# Substitutions in a minibinder against the chaperone FliS

A proline at the start of a helix marked the site addressed on FliS, a flagellar secretion chaperone from Gammaproteobacteria. Beside it lay a stretch of aliphatic side chains bordered by charged residues. All structures and binding effects described here were computed, not measured.

Target sequence: MSYGVKAYKAVGVKDDLAVADPHRVIQLLMQGALENIAKAKGAIERKDFAVKSATISKAMAIVSALQNSLDMEAGGEISDNLWSLYDFMINHLILASRESSLDKLNDILGILLTIKSAWDQIPVADREKGYQLQAQKQQQLAVGT

Starting binder, 71 residues: MTPERRRREAQRILAAYILLVKLSDDDDDDAEEAEREFEGLLRWARSYGGLSDAELARRRASFEEALRRRR

The two are predicted to dock like this:
């Protein structure tokens, strides 16, 4: 499944063409992580441990990319808190894989869905500055979690 | 924001998109959409981030390699 095509088609606005939007790239990362975690859950239920390992590794790479997208230079304490939340999720994914834990995967899904929901609600005008506002909005998510 | 911070942000976003393509296990019928979206990101990286033509060409090469390596 292409992360870009599904998110693009889900927008539902016909003049929303493939125009540069760093906010959309972050949305695609979050969607990709959610999809791989869901695949890992199914793999655990079927005892397909090769697929579990592959999908959890992909989710970890994506969450690491989300962590690396933070503007630590602008954020200070706020960016540190969000960085730590992503770091927690990566470590929790490691434990979920080691333990084949559906509960830990569900914990990560809940956190990630909360982050994505707030990211998706950023107004269009702020999306033109979305990369510059990323740390501030993710800080609002961390407080709300 | 300084020009150098904008450049680094643009580089991070291009790298993130290339990662998404590398990790995708979708079929090839999405490749044209991914190419269109990445072309938009390259234009943004030039105008917002100030990336040079040489840097953009290197990112395009990485993107094309990621498309070819999808399974």
């Amino acid at each position: 499944m292409s992360y870009g095509v599904k998110a693009y088609k889900a927008v539902g606005v016909k003049d929303d063409l493939a125009v540069a939007d760093p906010h959309r790239v972050i949305q695609l990362l979050m969607q990709g992580a959610l999809e791989n975690i869901a695949k890992a859950k199914g793999a655990i239920e079927r005892k397909d441990f090769a697929v579990k390992s592959a999908t959890i590794s992909k989710a970890m790479a994506i969450v690491s990319a989300l962590q690396n997208s933070l503007d630590m230079e602008a954020g200070g304490e706020i960016s540190d808190n969000l960085w730590s939340l992503y770091d927690f999720m990566i470590n929790h994914l490691i434990l979920a894989s080691r333990e084949s834990s559906l509960d830990k995967l569900n914990d990560i899904l809940g956190i990630l869905l909360t982050i994505k929901s707030a990211w998706d609600q950023i107004p269009v005008a702020d999306r033109e500055k979305g990369y510059q506002l990323q740390a501030q909005k993710q800080q609002q998510l961390a407080v709300g979690t | 924001m300084t020009p150098e911070r904008r450049r680094r942000e643009a580089q991070r976003i291009l790298a993130a998109y290339i990662l998404l393509v590398k990790l995708s296990d979708d079929d090839d019928d999405d490749a044209e959409e991914a190419e269109r979206e990445f072309e938009g990101l390259l234009r943004w990286a030039r105008s917002y981030g100030g990336l040079s033509d040489a840097e953009l060409a290197r990112r395009r090469a990485s993107f094309e390699e990621a498309l070819r390596r999808r399974r």

In the starting model, the binder's first helix laid I13, A16, Y17 and L20 across target P22, V25, I26, L28 and L29, while binder L23 reached target K58 and I62. From the second helix, L41 met target A20 and V25, and W44 met target A20, P22 and Y131. Binder R5, R8, D25 and E37 formed salt bridges. Each trial was compared with the parent sequence, meaning the best design at that point.

## Trial 1: I13→N

The predicted outcome of I13→N for engagement of the target was a large loss. Binder I13 had rested against target P22, V25 and I26, and with asparagine the binder could not be placed reliably. A polar amide probably found no hydrogen-bond partner among these nonpolar side chains.

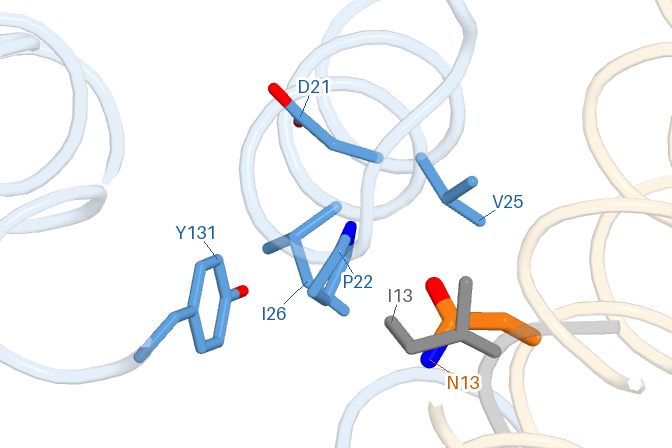
I13→N near target P22, V25 and I26, with the old side chain in gray, the new one in orange and target residues in blue. Here and below, any dashes link polar atoms that lie close in one sampled model; the description keeps to bonds found in a majority of the models.

## Trial 2: A10→L

A10→L was evaluated for its effect on binding, and the prediction was unfavorable. Alanine had made no lasting contact, and leucine only grazed target P22. Nearby, binder W44 traded target A20 for D21, suggesting that the added bulk disturbed existing packing while contributing little itself.

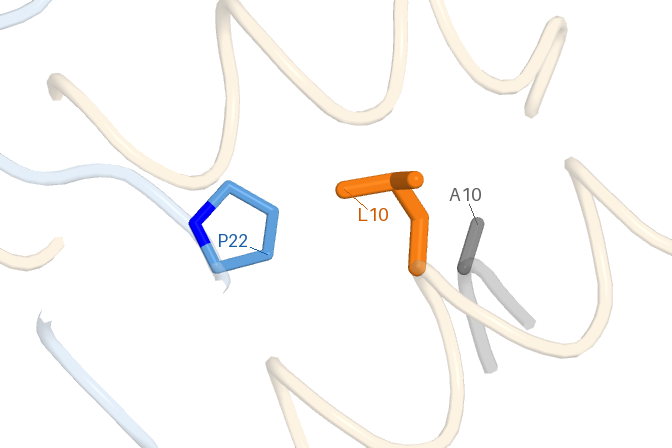
A10→L beside target P22.

## Trial 3: L41→P

Following L41→P, modelled binding was greatly reduced. Leucine had covered target A20 and V25, whereas the variant gave no dependable complex. Proline lacks a backbone amide hydrogen, so it may have distorted the second helix as well as removing that cover.

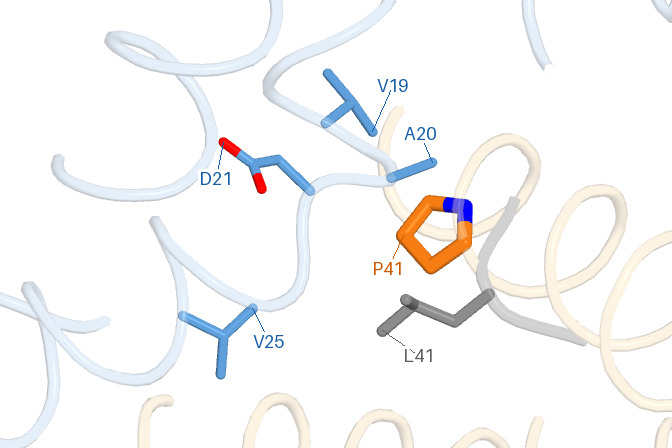
L41→P with target V19, A20, D21 and V25.

## Trial 4: I13→V and Y48→H

The binder with I13→V and Y48→H was predicted to be a much weaker hit than the parent sequence. Binder I13 had touched target P22, V25 and I26, while Y48 had no regular partner. No trustworthy bound arrangement emerged. Shortening residue 13 may have loosened its fit, but the histidine could also have been responsible.

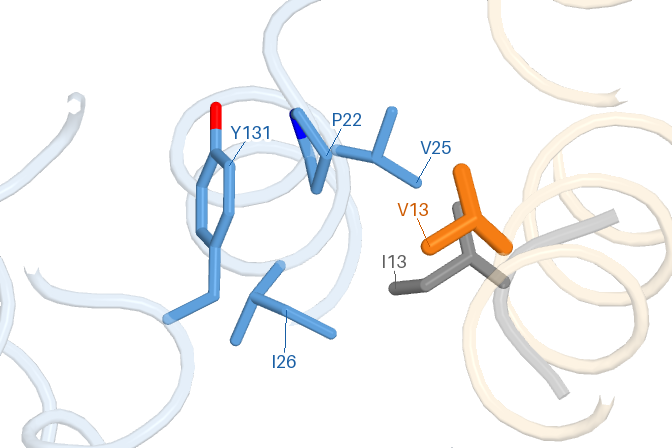
I13→V with target P22, V25, I26 and Y131.

## Trial 5: L41→G

For the L41→G variant, predicted affinity declined sharply. Glycine lost target V25 and only brushed A20, and the binder moved, forming a salt bridge from its E33 to target R24. Together with the proline result, this suggested that position 41 needed nonpolar bulk, good helix propensity or both.

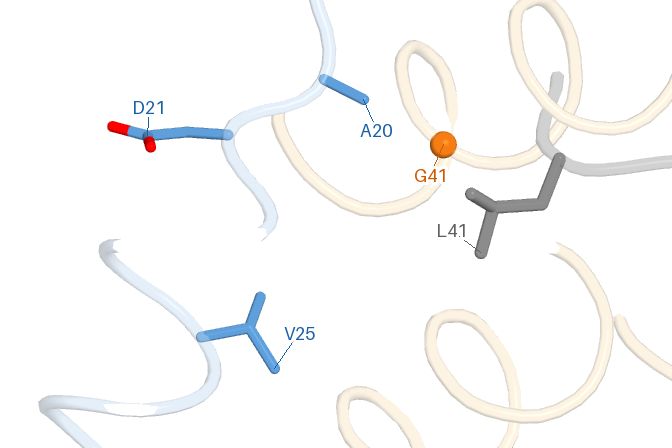
L41→G with target A20, D21 and V25.

## Trial 6: R5→K

The computed outcome of R5→K for target engagement was a loss. Early in the first helix, arginine had paired with target D71 and E73 and leaned on A74; lysine scarcely reached any of them. Charge was preserved, so the difference probably lay in arginine's length and broad guanidinium group.

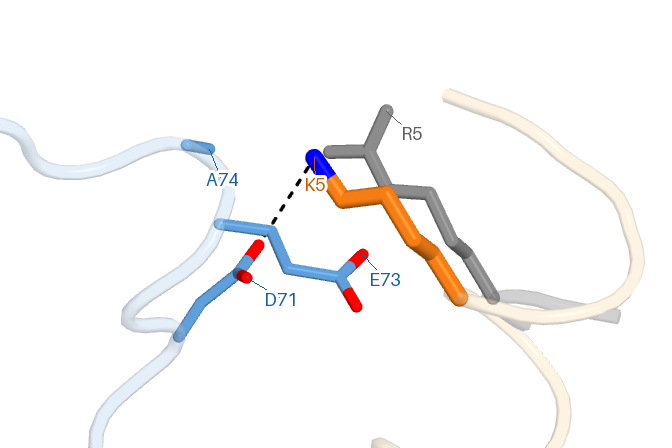
R5→K with target D71, E73 and A74.

## Trial 7: A16→L

A16→L was evaluated for its predicted effect on binding, and the call was favorable. Leucine kept alanine's contact with target L29 and extended to A65, apparently filling space that a methyl group had left open. Binder R5 stopped packing against target E73. The substitution was carried forward.

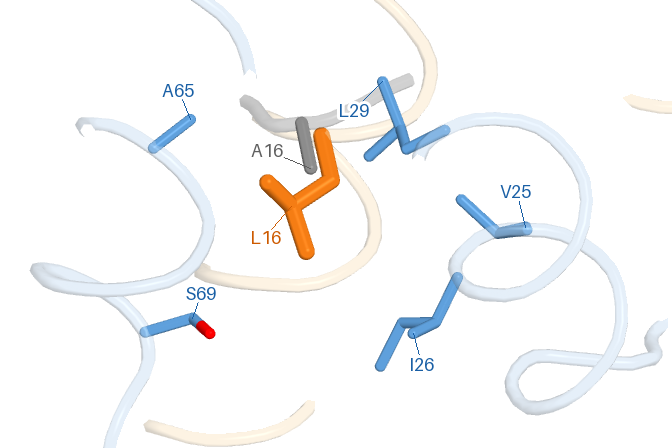
A16→L with target V25, I26, L29, A65 and S69.

## Trial 8: D27→E

Following D27→E, expected binding was essentially unaltered. Neither acid held a persistent target contact from this binder loop, so an extra methylene presumably had little to act on. The parent sequence kept D27.

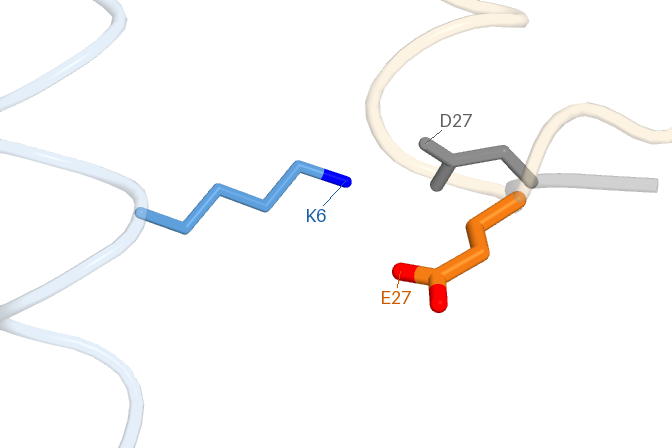
D27→E near target K6.

## Trial 9: E37→F

The binder with E37→F was modelled as a stronger hit than the parent sequence. This second-helix position gave up its salt bridge to target R24, and the ring instead lay against target Y8, A20, R24 and V25. Binder L23 also gained a backbone hydrogen bond to target K58. Covering this largely nonpolar patch seemed worth more than the ion pair, and F37 was retained.

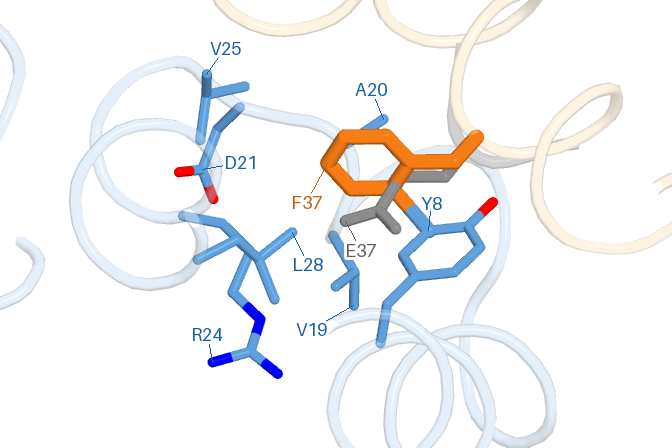
E37→F with target Y8, A20, R24, V25 and L28.

## Trial 10: R8→M

For the R8→M variant, computed affinity held about steady. The salt bridge to target E73 disappeared, methionine found no replacement partner, and the binder shifted, taking its E9 off target Y131. That bridge appeared dispensable, perhaps because binder R5 served the same acidic patch. The substitution was not adopted.

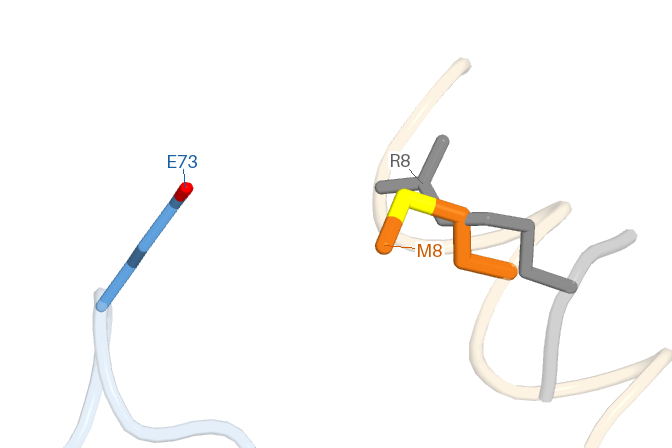
R8→M near target E73.

## Trial 11: D28→S and F37→Q

The predicted outcome of D28→S with F37→Q was a large loss of engagement. Glutamine kept only target Y8 among the ring's partners, and serine lost aspartate's faint contact with target M1. The binder moved, and its D25 no longer paired with target K39. Removal of the ring was the likelier cause, although the two substitutions were not separated.

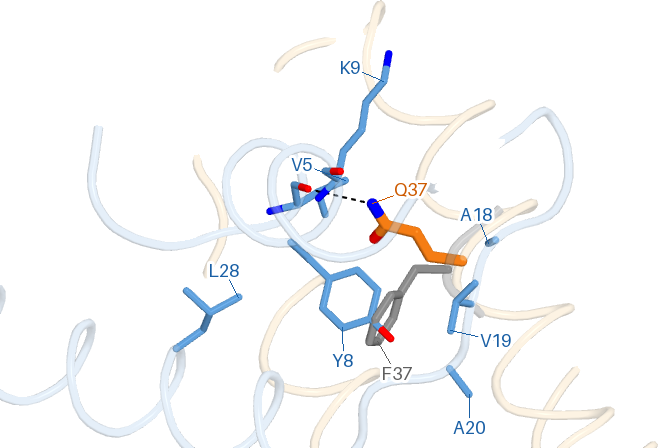
F37→Q with target Y8, V19, A20 and L28.

## Trial 12: E9→V and F37→E

E9→V and F37→E were evaluated together, and the binding prediction was strongly unfavorable. Valine preserved contact with target Y131 and removed a negative charge close to target D71. Glutamate at 37, however, surrendered the ring's packing and hardly met target R24, while the repositioned binder lost the bridge from its R5 to D71. Any relief of repulsion was apparently outweighed.

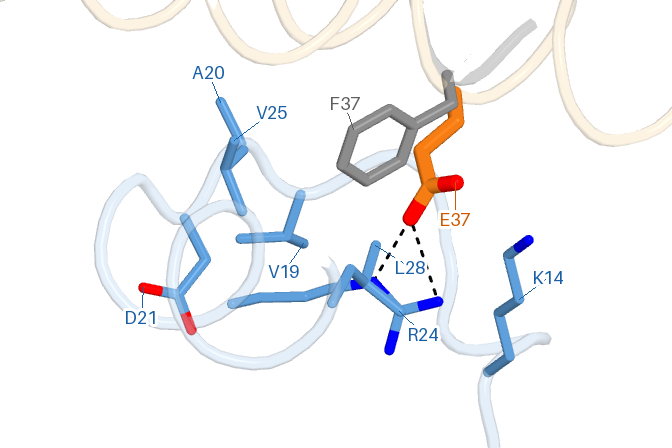
F37→E with target A20, R24, V25 and L28.

## Trial 13: L16→K

Following L16→K, predicted binding was about unchanged. Lysine still lay against target L29 and A65 and also reached S69. In the adjusted complex, binder Y17 gained target L28, while binder R8 and R12 lost target E73 and S69, respectively. Lysine's methylene chain plausibly stood in for leucine, suggesting that reach mattered here. The parent sequence kept L16.

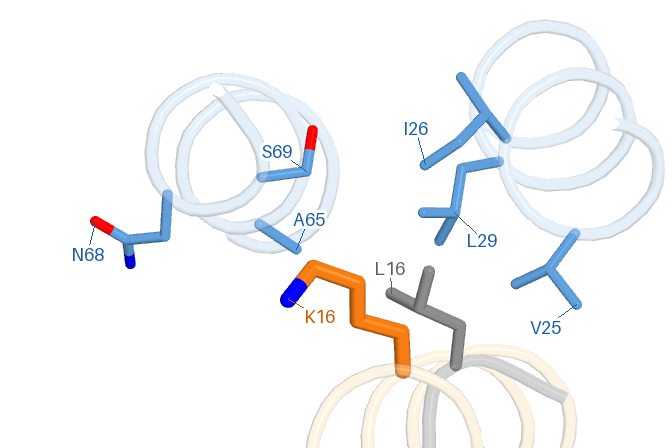
L16→K with target L29, A65, N68 and S69.

## Trial 14: W44→R

The binder with W44→R was a far weaker predicted hit than the parent sequence. Tryptophan had rested on target P22, and the arginine variant had no convincing placement. Aromatic faces pack well against proline rings, a fit that a flexible, charged side chain probably could not reproduce.

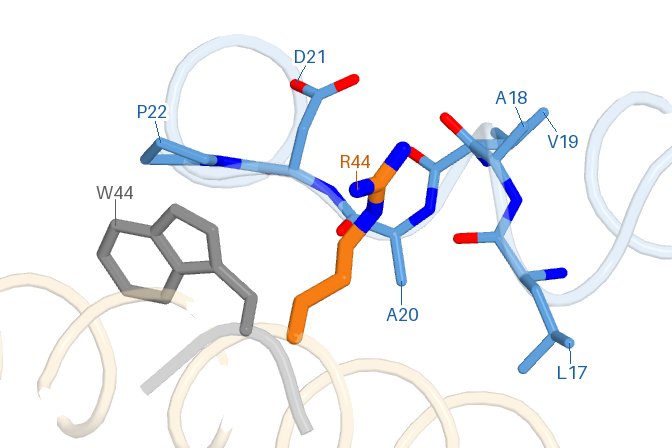
W44→R, with the variant laid onto the parent's pose, near target A20, D21 and P22.

## Trial 15: R12→K and A15→E

For the variant with R12→K and A15→E, predicted affinity improved. Lysine touched target S69 as arginine had, and position 15 remained without a steady partner, so the local contacts did not explain the gain. The binder did settle differently: its E9 and Y48 reached target G130, and E9 hydrogen-bonded to the backbone of target Y131. Both substitutions were carried forward, with neither creditable alone.

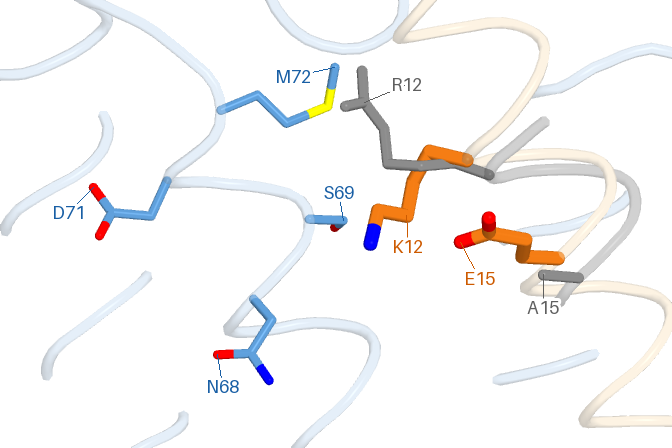
R12→K and A15→E with target N68, S69, D71 and M72.

## Trial 16: L16→I and D29→W

The modelled outcome of L16→I with D29→W was a large loss of engagement. Isoleucine kept target L29 but touched V25 instead of A65, and binder K12 left target S69 for the backbone of N68. Position 29 had no stable contact before or after. A β-branched residue may have fitted position 16 poorly, though an effect of tryptophan on the second helix could not be excluded.

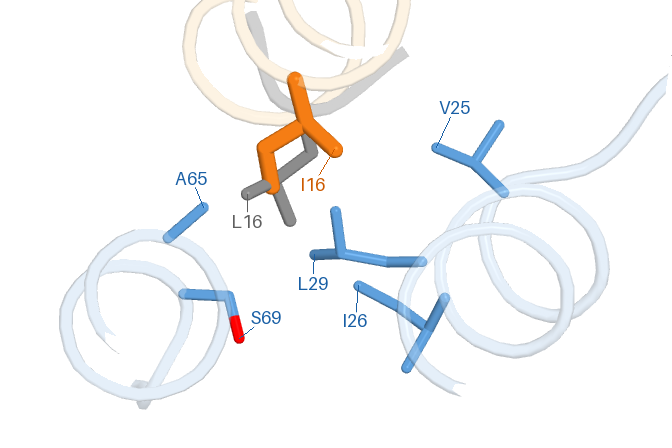
L16→I with target V25, L29 and A65.

## Trial 17: E9→I and I13→A

E9→I and I13→A were assessed for their joint effect on binding, and the prediction was unfavorable. Position 9 exchanged target G130 and Y131, including the hydrogen bond, for P22 and M72. Alanine at 13 kept target P22 but lost V25, and the displaced binder gave up contacts with target S69 and K39. The new nonpolar packing seemingly did not repay these losses.

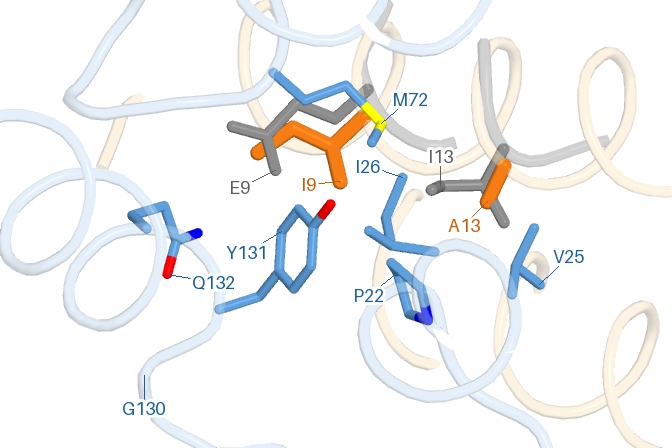
E9→I and I13→A with target P22, V25, M72, G130 and Y131.

## Trial 18: F37→E

Following F37→E alone, computed binding was reduced. Glutamate restored the salt bridge to target R24 and touched Y8, but the ring's cover of A20, V25 and L28 was gone. The binder also shifted, and its E9 lost the hydrogen bond to target Y131. This isolated reversal supported the preference for phenylalanine seen in trial 9.

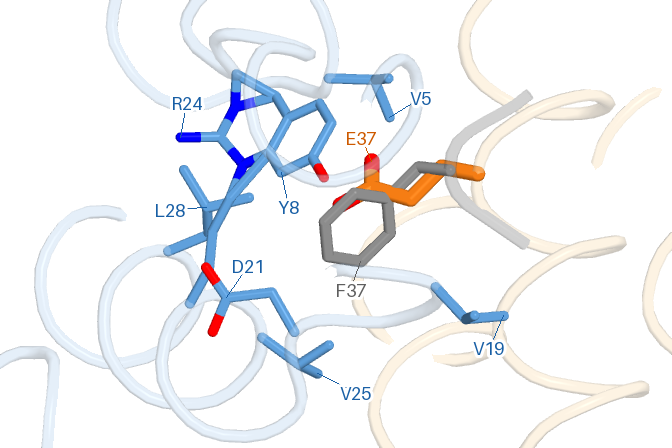
F37→E with target Y8, R24, V25 and L28.

## Trial 19: E9→F and S24→R

The binder with E9→F and S24→R was predicted to be a much weaker hit than the parent sequence. Like isoleucine before it, phenylalanine at 9 left target G130 and Y131 for P22 and M72. In the binder's loop, arginine lost serine's contact with target Y3, and the whole binder moved. Either the missing hydrogen bond at 9 or the bulkier loop residue could have contributed.

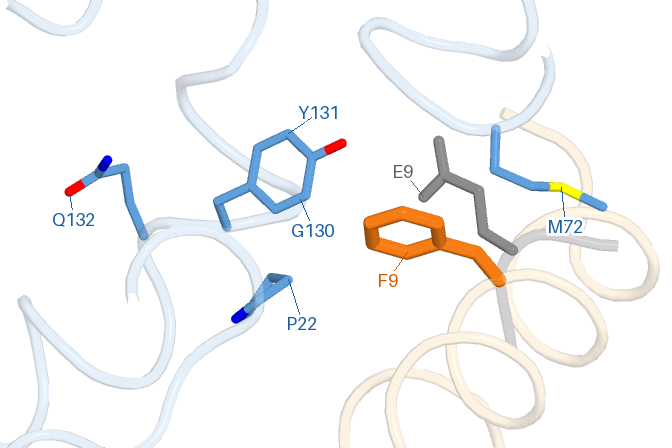
E9→F with target P22, M72, G130 and Y131.

## The design with R12→K, A15→E, A16→L and E37→F

The best design was the parent sequence established in trial 15. It was predicted to bind far better than the starting binder, and its interface was modelled with confidence.

Final sequence: MTPERRRREAQKILELYILLVKLSDDDDDDAEEAERFFEGLLRWARSYGGLSDAELARRRASFEEALRRRR

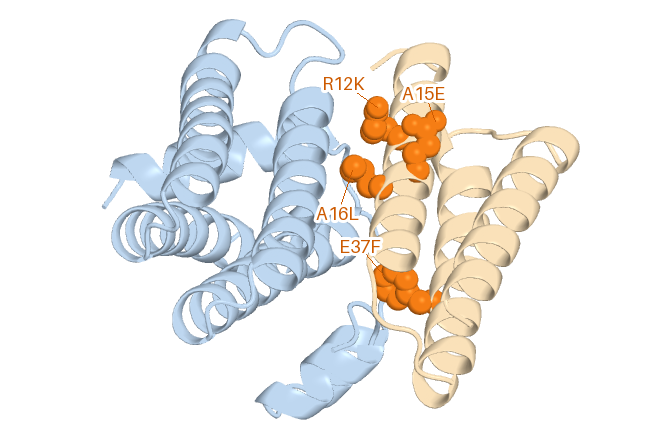
The whole final complex, with the target in pale blue, the binder in pale orange and side chains that differ from the start as orange spheres.

## What FliS wanted from a binder

The predictions favored nonpolar cover of target A20, P22, V25, L28 and L29 by both binder helices. On the binder, that meant isoleucine at 13, phenylalanine at 37, leucine at 41 and tryptophan at 44. Position 16 did best with a side chain able to reach target A65, either leucine or lysine. Binder Y17, L20 and L23 extended this face but were never varied.

Around that core, the models preferred arginine to lysine at binder position 5, facing target E73. They also favored binder K12 with E15, and designs that kept E9 for the backbone of target Y131, although those inferences rested on paired substitutions. Binder positions 8 and 27 tolerated the replacements tried.

The predictions argued against polar residues at binder positions 13, 37 and 44, proline or glycine at 41, and added bulk at 10. At position 37, they consistently favored keeping the aromatic ring, even at the cost of a salt bridge.